A histidine on a helix of the archaeal ribonuclease VapC marked a site where leucines and other nonpolar residues lay among acidic side chains. A nanobody was varied against this surface. All structures and binding outcomes were computational estimates, and none was measured.

Target sequence: MRVYVDVNVIYYHLTDNPEFSDRATDLLEEHYGSMITSSLTVWQLYILLRRLNRKGTFNLMEILPELGIRVVPLTPEILMEAERIEKLDFDDAIHYATMRKHGVKKILSNDGDFDKIEEIERVF

Starting nanobody: QLQLVESGGGLVQAGGSMRLSCAASGSISLYYMGWHRQAPGKQRELVAAIFVDNTNYDDSVKGRFTISRDNTKNTVYLQMNSLKVEDTAVYYCARGRLYQYDFKYWGQGTQVTVSS

This is the structural model for those sequences.
Amino acid sequence: MRVYVDVNVIYYHLTDNPEFSDRATDLLEEHYGSMITSSLTVWQLYILLRRLNRKGTFNLMEILPELGIRVVPLTPEILMEAERIEKLDFDDAIHYATMRKHGVKKILSNDGDFDKIEEIERVF
Amino acid sequence: QLQLVESGGGLVQAGGSMRLSCAASGSISLYYMGWHRQAPGKQRELVAAIFVDNTNYDDSVKGRFTISRDNTKNTVYLQMNSLKVEDTAVYYCARGRLYQYDFKYWGQGTQVTVSS
């Protein structure tokens, strides 16, 4: 069964976060090969990583597939659906709309805001 | 705190073989793991690295050294064959973030001495 992985879980693993990296890594190992995320997530990761290393190249489109994560496109149709989702801020709404398009109901995320959506099972 | 402990170093004659081990106190399976070495008077250099199924080697050791790992034992290995005097160095195991060659955790090192 496929799961959606949120930016924060990937970020904690990539940066070896002292508080959350063990938990994030365990989730990635558990779901290896069954994970999808959005191309928005890749953009968000670049922004976050550039705050840590302004001149770094991160090769995220090479790394994420190696971690067993498939990156799916952000489309205009997903953006239109996201604008209709009032319970979430726009970035989270895009993630949720992407999950719906791909029939995914489980999200790996440390963001409690997804708990506002009853059909989603959030794991962290 | 993640701990990395190298073992297996020592004295070996040129042409010989040696296997280094690096035991990690935590997971290695989705991390960039590497072996570095530092010879006297030289800068530390990456020798071999492994990420999932991908390996990378310094040109000076290609065909002679093999990096591998056992995720169930949280252990990384460096099999060193056809050793040369130039391979004499302290060898360090490291676990990095997934920035290329940005290693955060280091072991104490193990001495490898290759005699002619």
């Amino acid at each position: 069964m496929r799961v959606y992985v949120d930016v924060n879980v990937i970020y904690y693993h990539l940066t070896d976060n002292p508080e959350f990296s063990d938990r994030a890594t365990d989730l990635l190992e558990e779901h290896y090969g069954s994970m999808i995320t959005s191309s928005l997530t890749v953009w968000q990761l670049y922004i976050l990583l550039r705050r840590l290393n302004r001149k770094g190249t991160f090769n995220l489109m090479e790394i994420l597939p190696e971690l067993g994560i498939r990156v799916v496109p952000l489309t205009p149709e997903i953006l239109m659906e996201a604008e209709r989702i009032e319970k979430l801020d726009f970035d989270d709404a895009i993630h949720y709309a992407t999950m719906r398009k791909h029939g995914v109901k489980k999200i790996l995320s440390n963001d409690g805001d997804f708990d506002k959506i009853e059909e989603i099972e959030r794991v962290f | 705190q993640l701990q990395l402990v190298e073992s297996g170093g020592g004295l070996v004659q040129a042409g010989g073989s040696m296997r280094l081990s690096c035991a990690a106190s935590g997971s290695i399976s989705l991390y960039y793991m590497g072996w570095h070495r530092q010879a006297p008077g030289k800068q530390r250099e990456l020798v071999a690295a492994i990420f999932v199924d991908n390996t990378n080697y310094d040109d000076s050791v290609k065909g002679r050294f093999t990096i591998s790992r056992d995720n169930t034992k949280n252990t990384v290995y460096l099999q060193m064959n056809s050793l040369k005097v130039e391979d004499t160095a302290v060898y360090y195991c490291a676990r990095g973030r997934l920035y290329q060659y940005d290693f955060k955790y280091w072991g104490q090192g193990t001495q490898v001495t290759v005699s002619s």

Numbering ran sequentially along each chain, without an antibody scheme. Initially, the binder's CDR1 loop lay against that histidine, target H13, and the helix carrying T25 and E29. CDR2 faced target E66 and L67, while CDR3 reached target L14, D16, L49 and I63.

In the first trial, S29→F + F51→L was predicted to render the binder more potent. In CDR1, a hydrogen bond to target E29 gave way to aromatic packing against E29 and Y32. In CDR2, the leucine kept contact with target E66 but not L67. The ring may have supplied useful buried surface, although neither mutation was tested alone. Both entered the running best.

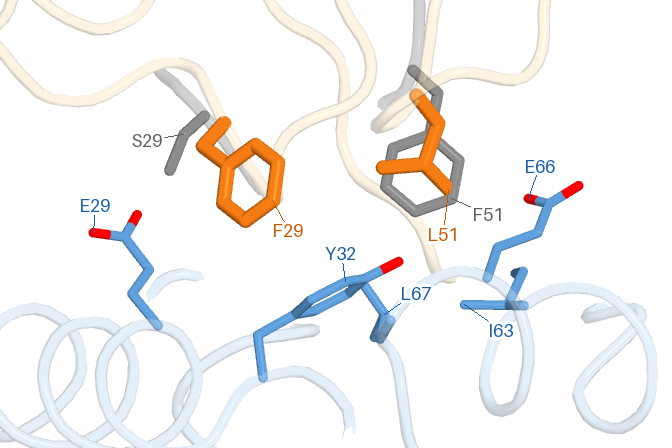
S29→F + F51→L near target E29, Y32, E66 and L67, with old side chains gray, new ones orange and target residues blue. In every panel, a dashed line is a polar contact in that particular model; only those that persist from model to model count as bonds in the text.

The L30→N + Y101→N variant's predicted affinity decreased sharply. Binder L30 had nestled among target L28, E29, Y32 and L67, its backbone hydrogen-bonded to H13, whereas Y101 in CDR3 had only grazed target N59. The variant could not be placed reliably, perhaps because a polar amide suited the leucine's largely nonpolar surroundings poorly.

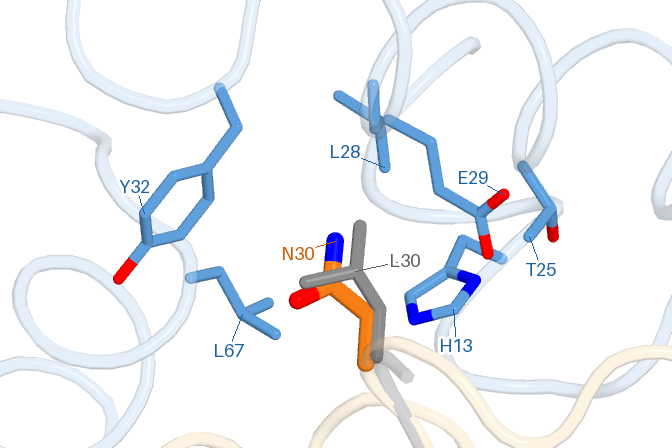
L30→N, laid onto the earlier pose, among target H13, L28, Y32 and L67.

Modelled affinity after L30→Y was greatly reduced. Again no dependable binding arrangement emerged, and here position 30 alone was responsible. Tyrosine was probably too bulky for the space between target L28, Y32 and L67.

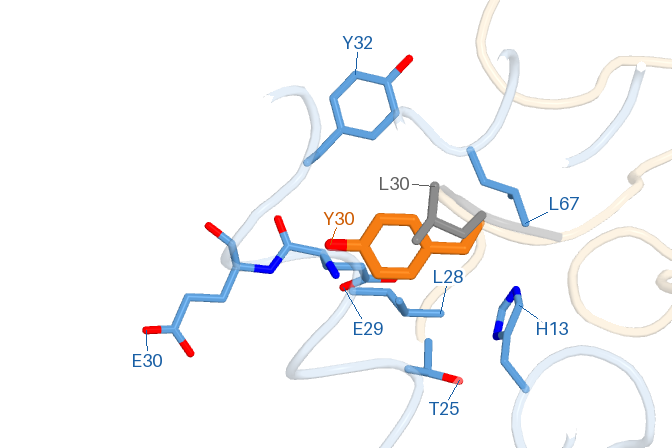
L30→Y, laid onto the earlier pose, among target L28, E29, Y32 and L67.

F29→Y + L98→Q rendered the binder far less potent in the prediction. Tyrosine preserved the packing against target E29 and Y32. In CDR3, glutamine touched target I63 instead of L14, and binder N54 and Y99 lost their packing against target E66 and L52, respectively. A polar group beside aliphatic residues seemed the likelier cause.

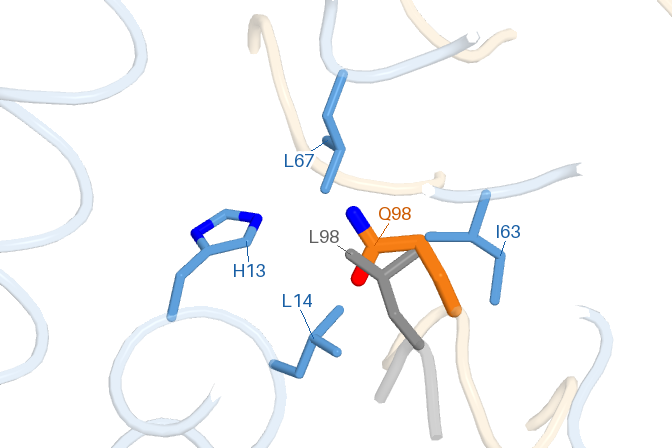
L98→Q beside target L14 and I63.

The S27→N + L98→R variant's computed affinity decreased. Asparagine retained the CDR1 hydrogen bond to target E29. Arginine left target L14 for I63 and formed salt bridges with E62 and E66, while binder R97 gained one with target D16. These charge pairs may not have repaid the lost nonpolar contacts, including that of binder Y99 with target L52.

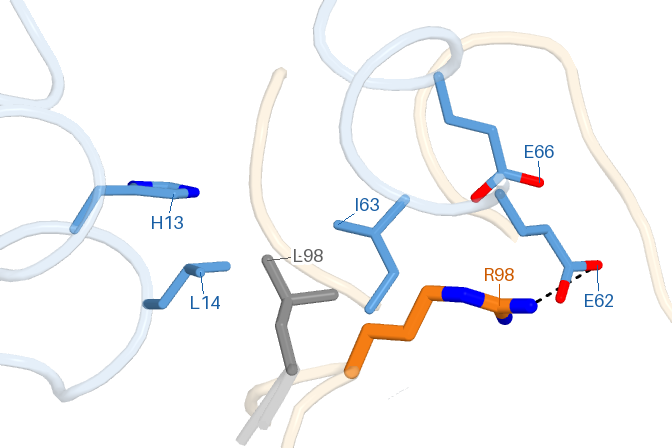
L98→R with target L14, E62, I63 and E66.

Predicted affinity after L98→P + Q100→G improved. Proline maintained the contact with target L14, and where glutamine had merely brushed target N53, the glycine backbone hydrogen-bonded to R54. The binder shifted, bringing its V52 and D53 against target E66 while giving up the bond from Y31 to target T25 and the salt bridge from R95 to target D16. A rigid proline and a flexible glycine plausibly helped CDR3 fit, and the pair was carried forward.

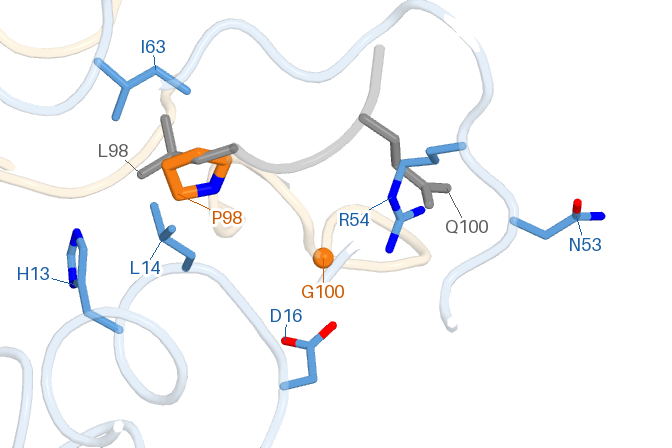
L98→P + Q100→G with target L14, N53 and R54.

N54→S + G100→S was expected to render the binder much less potent. In CDR2, serine replaced packing against target E66 with a hydrogen bond, and binder V52 lost its contact there. S100 scarcely reached target R54, lacking glycine's backbone bond. Either mutation could have contributed.

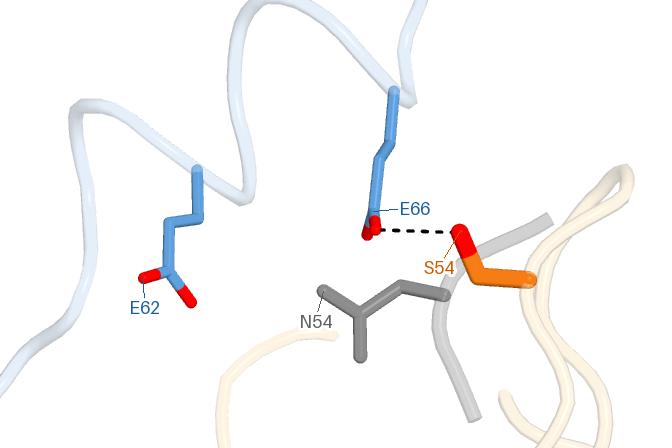
N54→S beside target E62 and E66.

The Y31→N + G100→Y variant's modelled affinity fell steeply. Binder Y31 had rested on target T25, but asparagine only skimmed H13. Y100 lay against target T15 and R54 without the backbone bond, and binder V52 and D53 left target E66. The added ring apparently could not offset these losses.

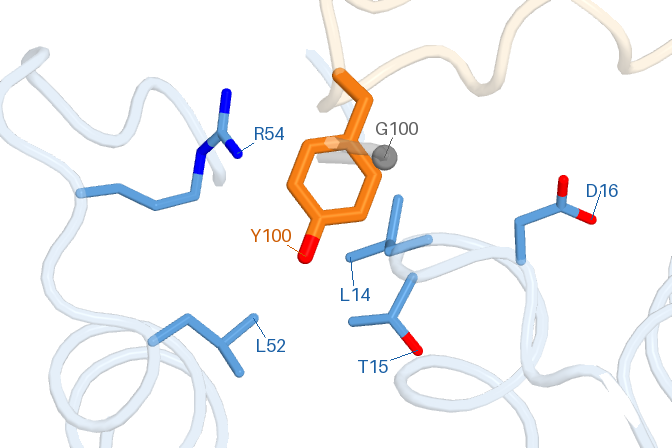
G100→Y beside target T15 and R54.

Computed affinity after Y99→L + G100→D was reduced. Leucine preserved tyrosine's packing against target L14, L49 and F58, but the backbone hydrogen bonds to L14 and R54 disappeared as the binder shifted. Aspartate found no stable partner, even in the positively charged target R54. Nonpolar contact alone seemed insufficient to hold the loop in place.

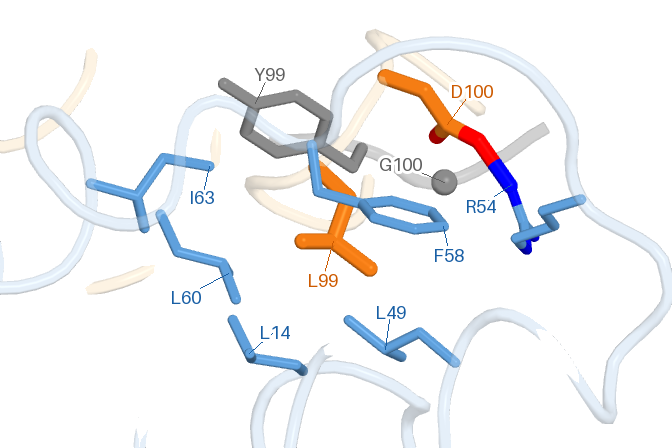
Y99→L + G100→D near target L14, L49, R54 and F58, with the old binder laid onto the new pose.

Y99→W was predicted to render the binder far less potent. Tryptophan still met target L14 and L49, but lost F58 and the backbone bonds to L14 and R54, and the binder moved. This single mutation suggested that the larger ring could not fit without displacing the loop.

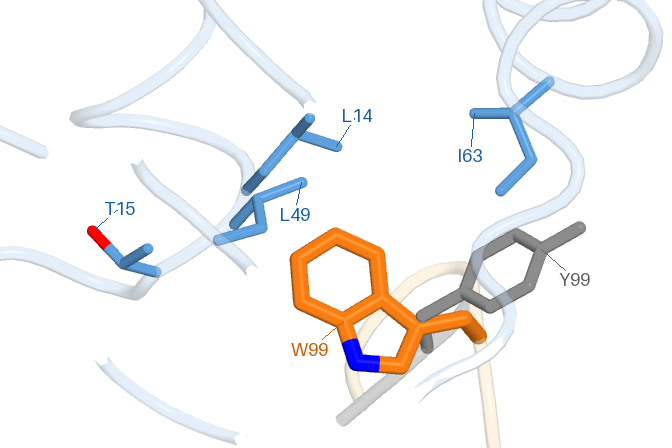
Y99→W near target L14 and L49, with the old binder laid onto the new pose.

The R97→S + G100→Q variant's predicted affinity decreased. In CDR3, R97 had stretched along target T15, D16 and S21, with a salt bridge to D22 and hydrogen bonds to T25 and the H13 backbone. In the shifted complex, serine bonded only to the backbone of target L14, and glutamine lost glycine's bond to target R54. Arginine's reach and charge probably mattered, though their share was not isolated.

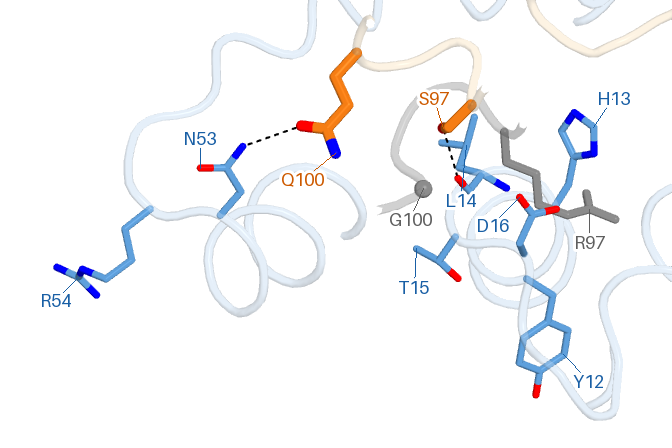
R97→S + G100→Q with target H13, L14, D16, N53 and R54.

Modelled affinity after D102→R was essentially unchanged. Neither side chain at this CDR3 position engaged the target steadily, which probably explained the tolerance of a charge reversal. Binder V52's packing and D53's backbone bond to target E66 lapsed without evident cost. The running best kept D102.

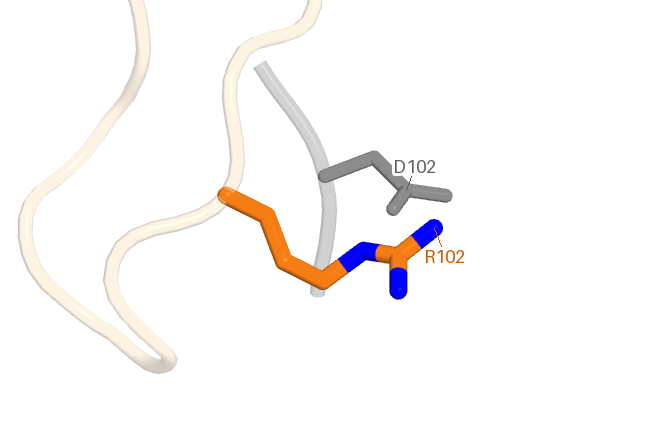
D102→R, with the old binder laid onto the new pose and no target residue near enough to draw.

L30→I + G100→R rendered the binder far less potent by computation. No trustworthy pose remained to show what became of leucine's packing or glycine's bond to target R54. Isoleucine branches closer to the backbone than leucine and may have fitted badly, but arginine could equally have disrupted CDR3.

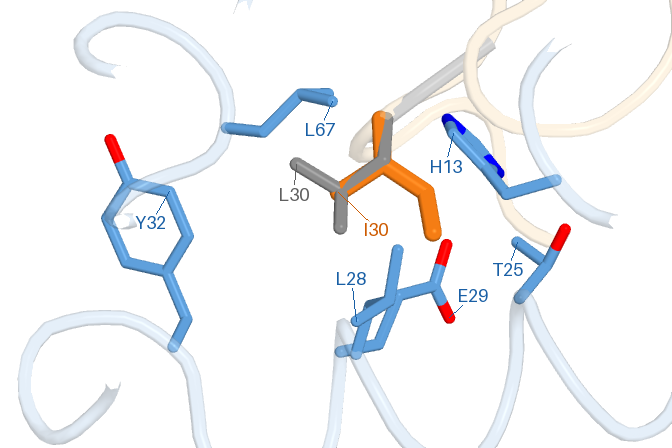
L30→I, laid onto the earlier pose, among target H13, L28, Y32 and L67.

The L30→V + Y99→F variant's expected affinity decreased. The shorter valine retained most of leucine's contacts but missed target L28, and binder F29 lost target E29. Phenylalanine packed broadly, adding target T15, L52 and R54, and kept the backbone bond to L14 but not that to R54. Small losses of fit at either position may have been responsible.

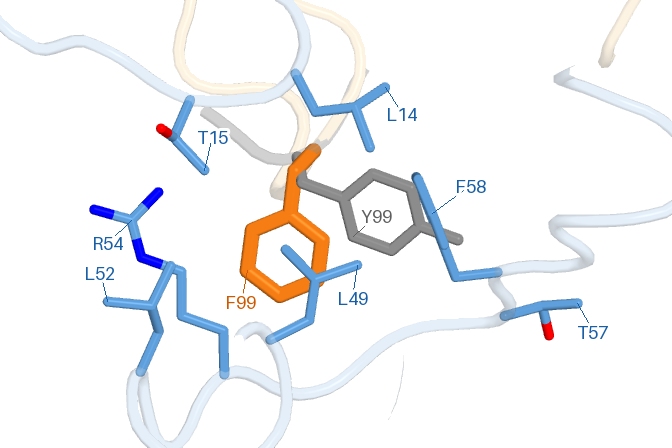
Y99→F among target L14, L49, L52, R54 and F58.

Predicted affinity after N54→L was greatly improved. Asparagine had touched only target E66, whereas leucine also settled against F58, E62 and I63. The binder's own Y32 and N56 gained contacts with target T57. Despite its glutamates, this patch apparently favored a hydrocarbon side chain, which could cover their methylene groups along with the neighboring nonpolar residues. The mutation joined the running best.

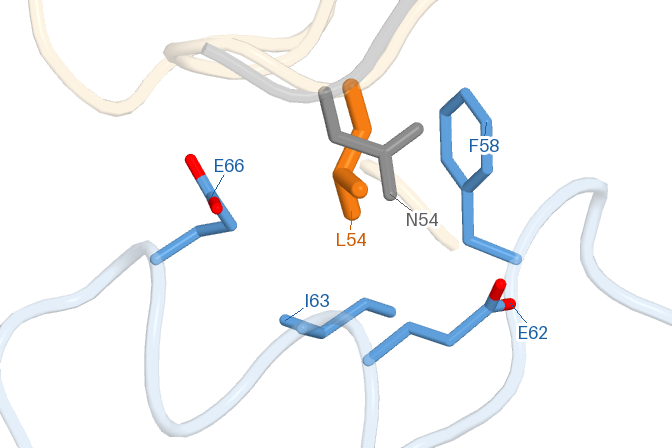
N54→L among target F58, E62, I63 and E66.

Y99→K + Y101→F was computed to render the binder much less potent. Lysine retained only the contact with target L49, forfeiting packing against L14 and G56 and hydrogen bonds with L14, R54 and F58. Y101 had by then come to lie against target R54, its backbone bonded to D16, but phenylalanine made no lasting contact. A charge among the target's leucines was a plausible cause, although both positions lost interactions.

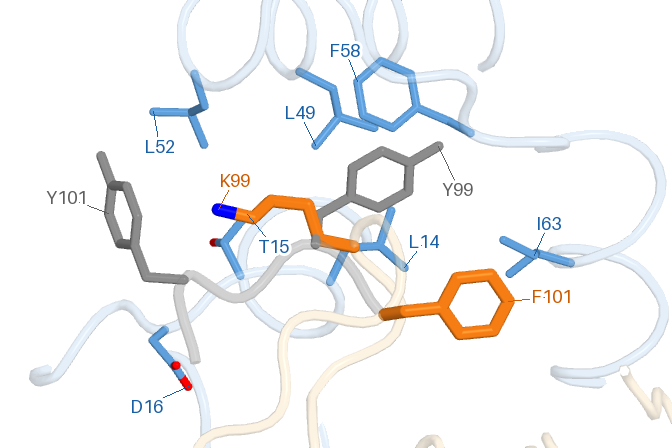
Y99→K + Y101→F with target L14, D16, L49 and F58.

The L54→S variant's predicted affinity decreased greatly. Serine touched and hydrogen-bonded to target E66 but no longer reached F58, E62 or I63. As with asparagine, a small polar side chain seemed a poor substitute for leucine's coverage of the patch.

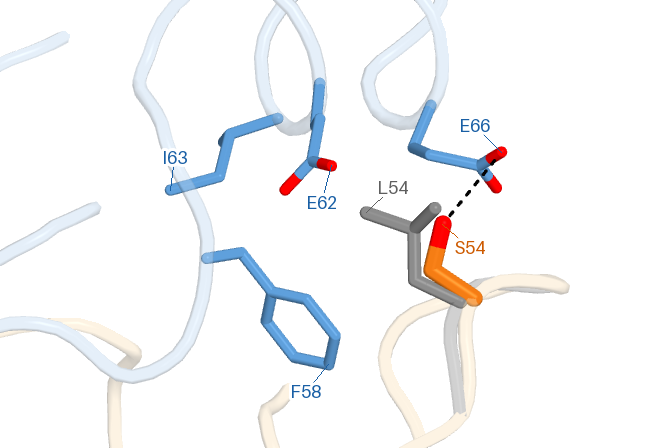
L54→S among target F58, E62, I63 and E66.

The best design overall therefore carried S29→F + F51→L + N54→L + L98→P + Q100→G. Its interface was modelled with confidence, and it was predicted to bind far better than the starting nanobody.

Final sequence: QLQLVESGGGLVQAGGSMRLSCAASGSIFLYYMGWHRQAPGKQRELVAAILVDLTNYDDSVKGRFTISRDNTKNTVYLQMNSLKVEDTAVYYCARGRPYGYDFKYWGQGTQVTVSS

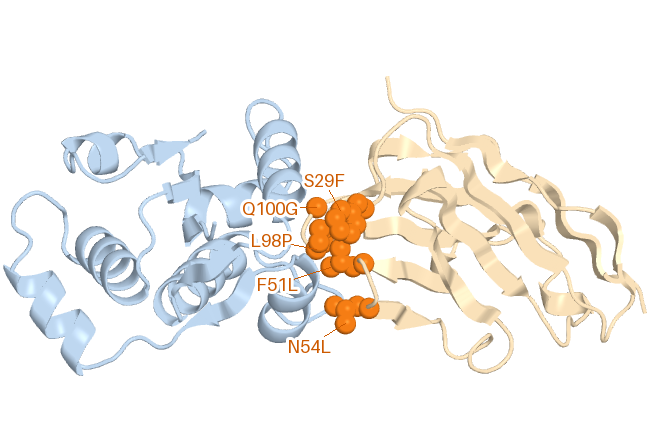
The final complex, with the target pale blue, the binder pale orange and side chains differing from the start as orange spheres.

Against this target, the predictions favored closely fitted nonpolar side chains supported by backbone hydrogen bonds. Single mutations gave the clearest evidence for three binder positions: leucine at 30 against target L28, Y32 and L67, leucine at 54 against target F58, E62, I63 and E66, and tyrosine at 99 against target L14 and L49. Paired mutations gave more tentative support to binder F29, L51, P98 and G100, and to R97 reaching target D22. Position 102 tolerated either charge.

The predictions disfavored larger rings at binder positions 30 and 99 and small polar residues at 54. Variants with a polar or β-branched residue at 30, glutamine or arginine at 98, lysine at 99 or any tested replacement for G100 also fared worse. New salt bridges and hydrogen bonds were generally not predicted to compensate for lost nonpolar packing.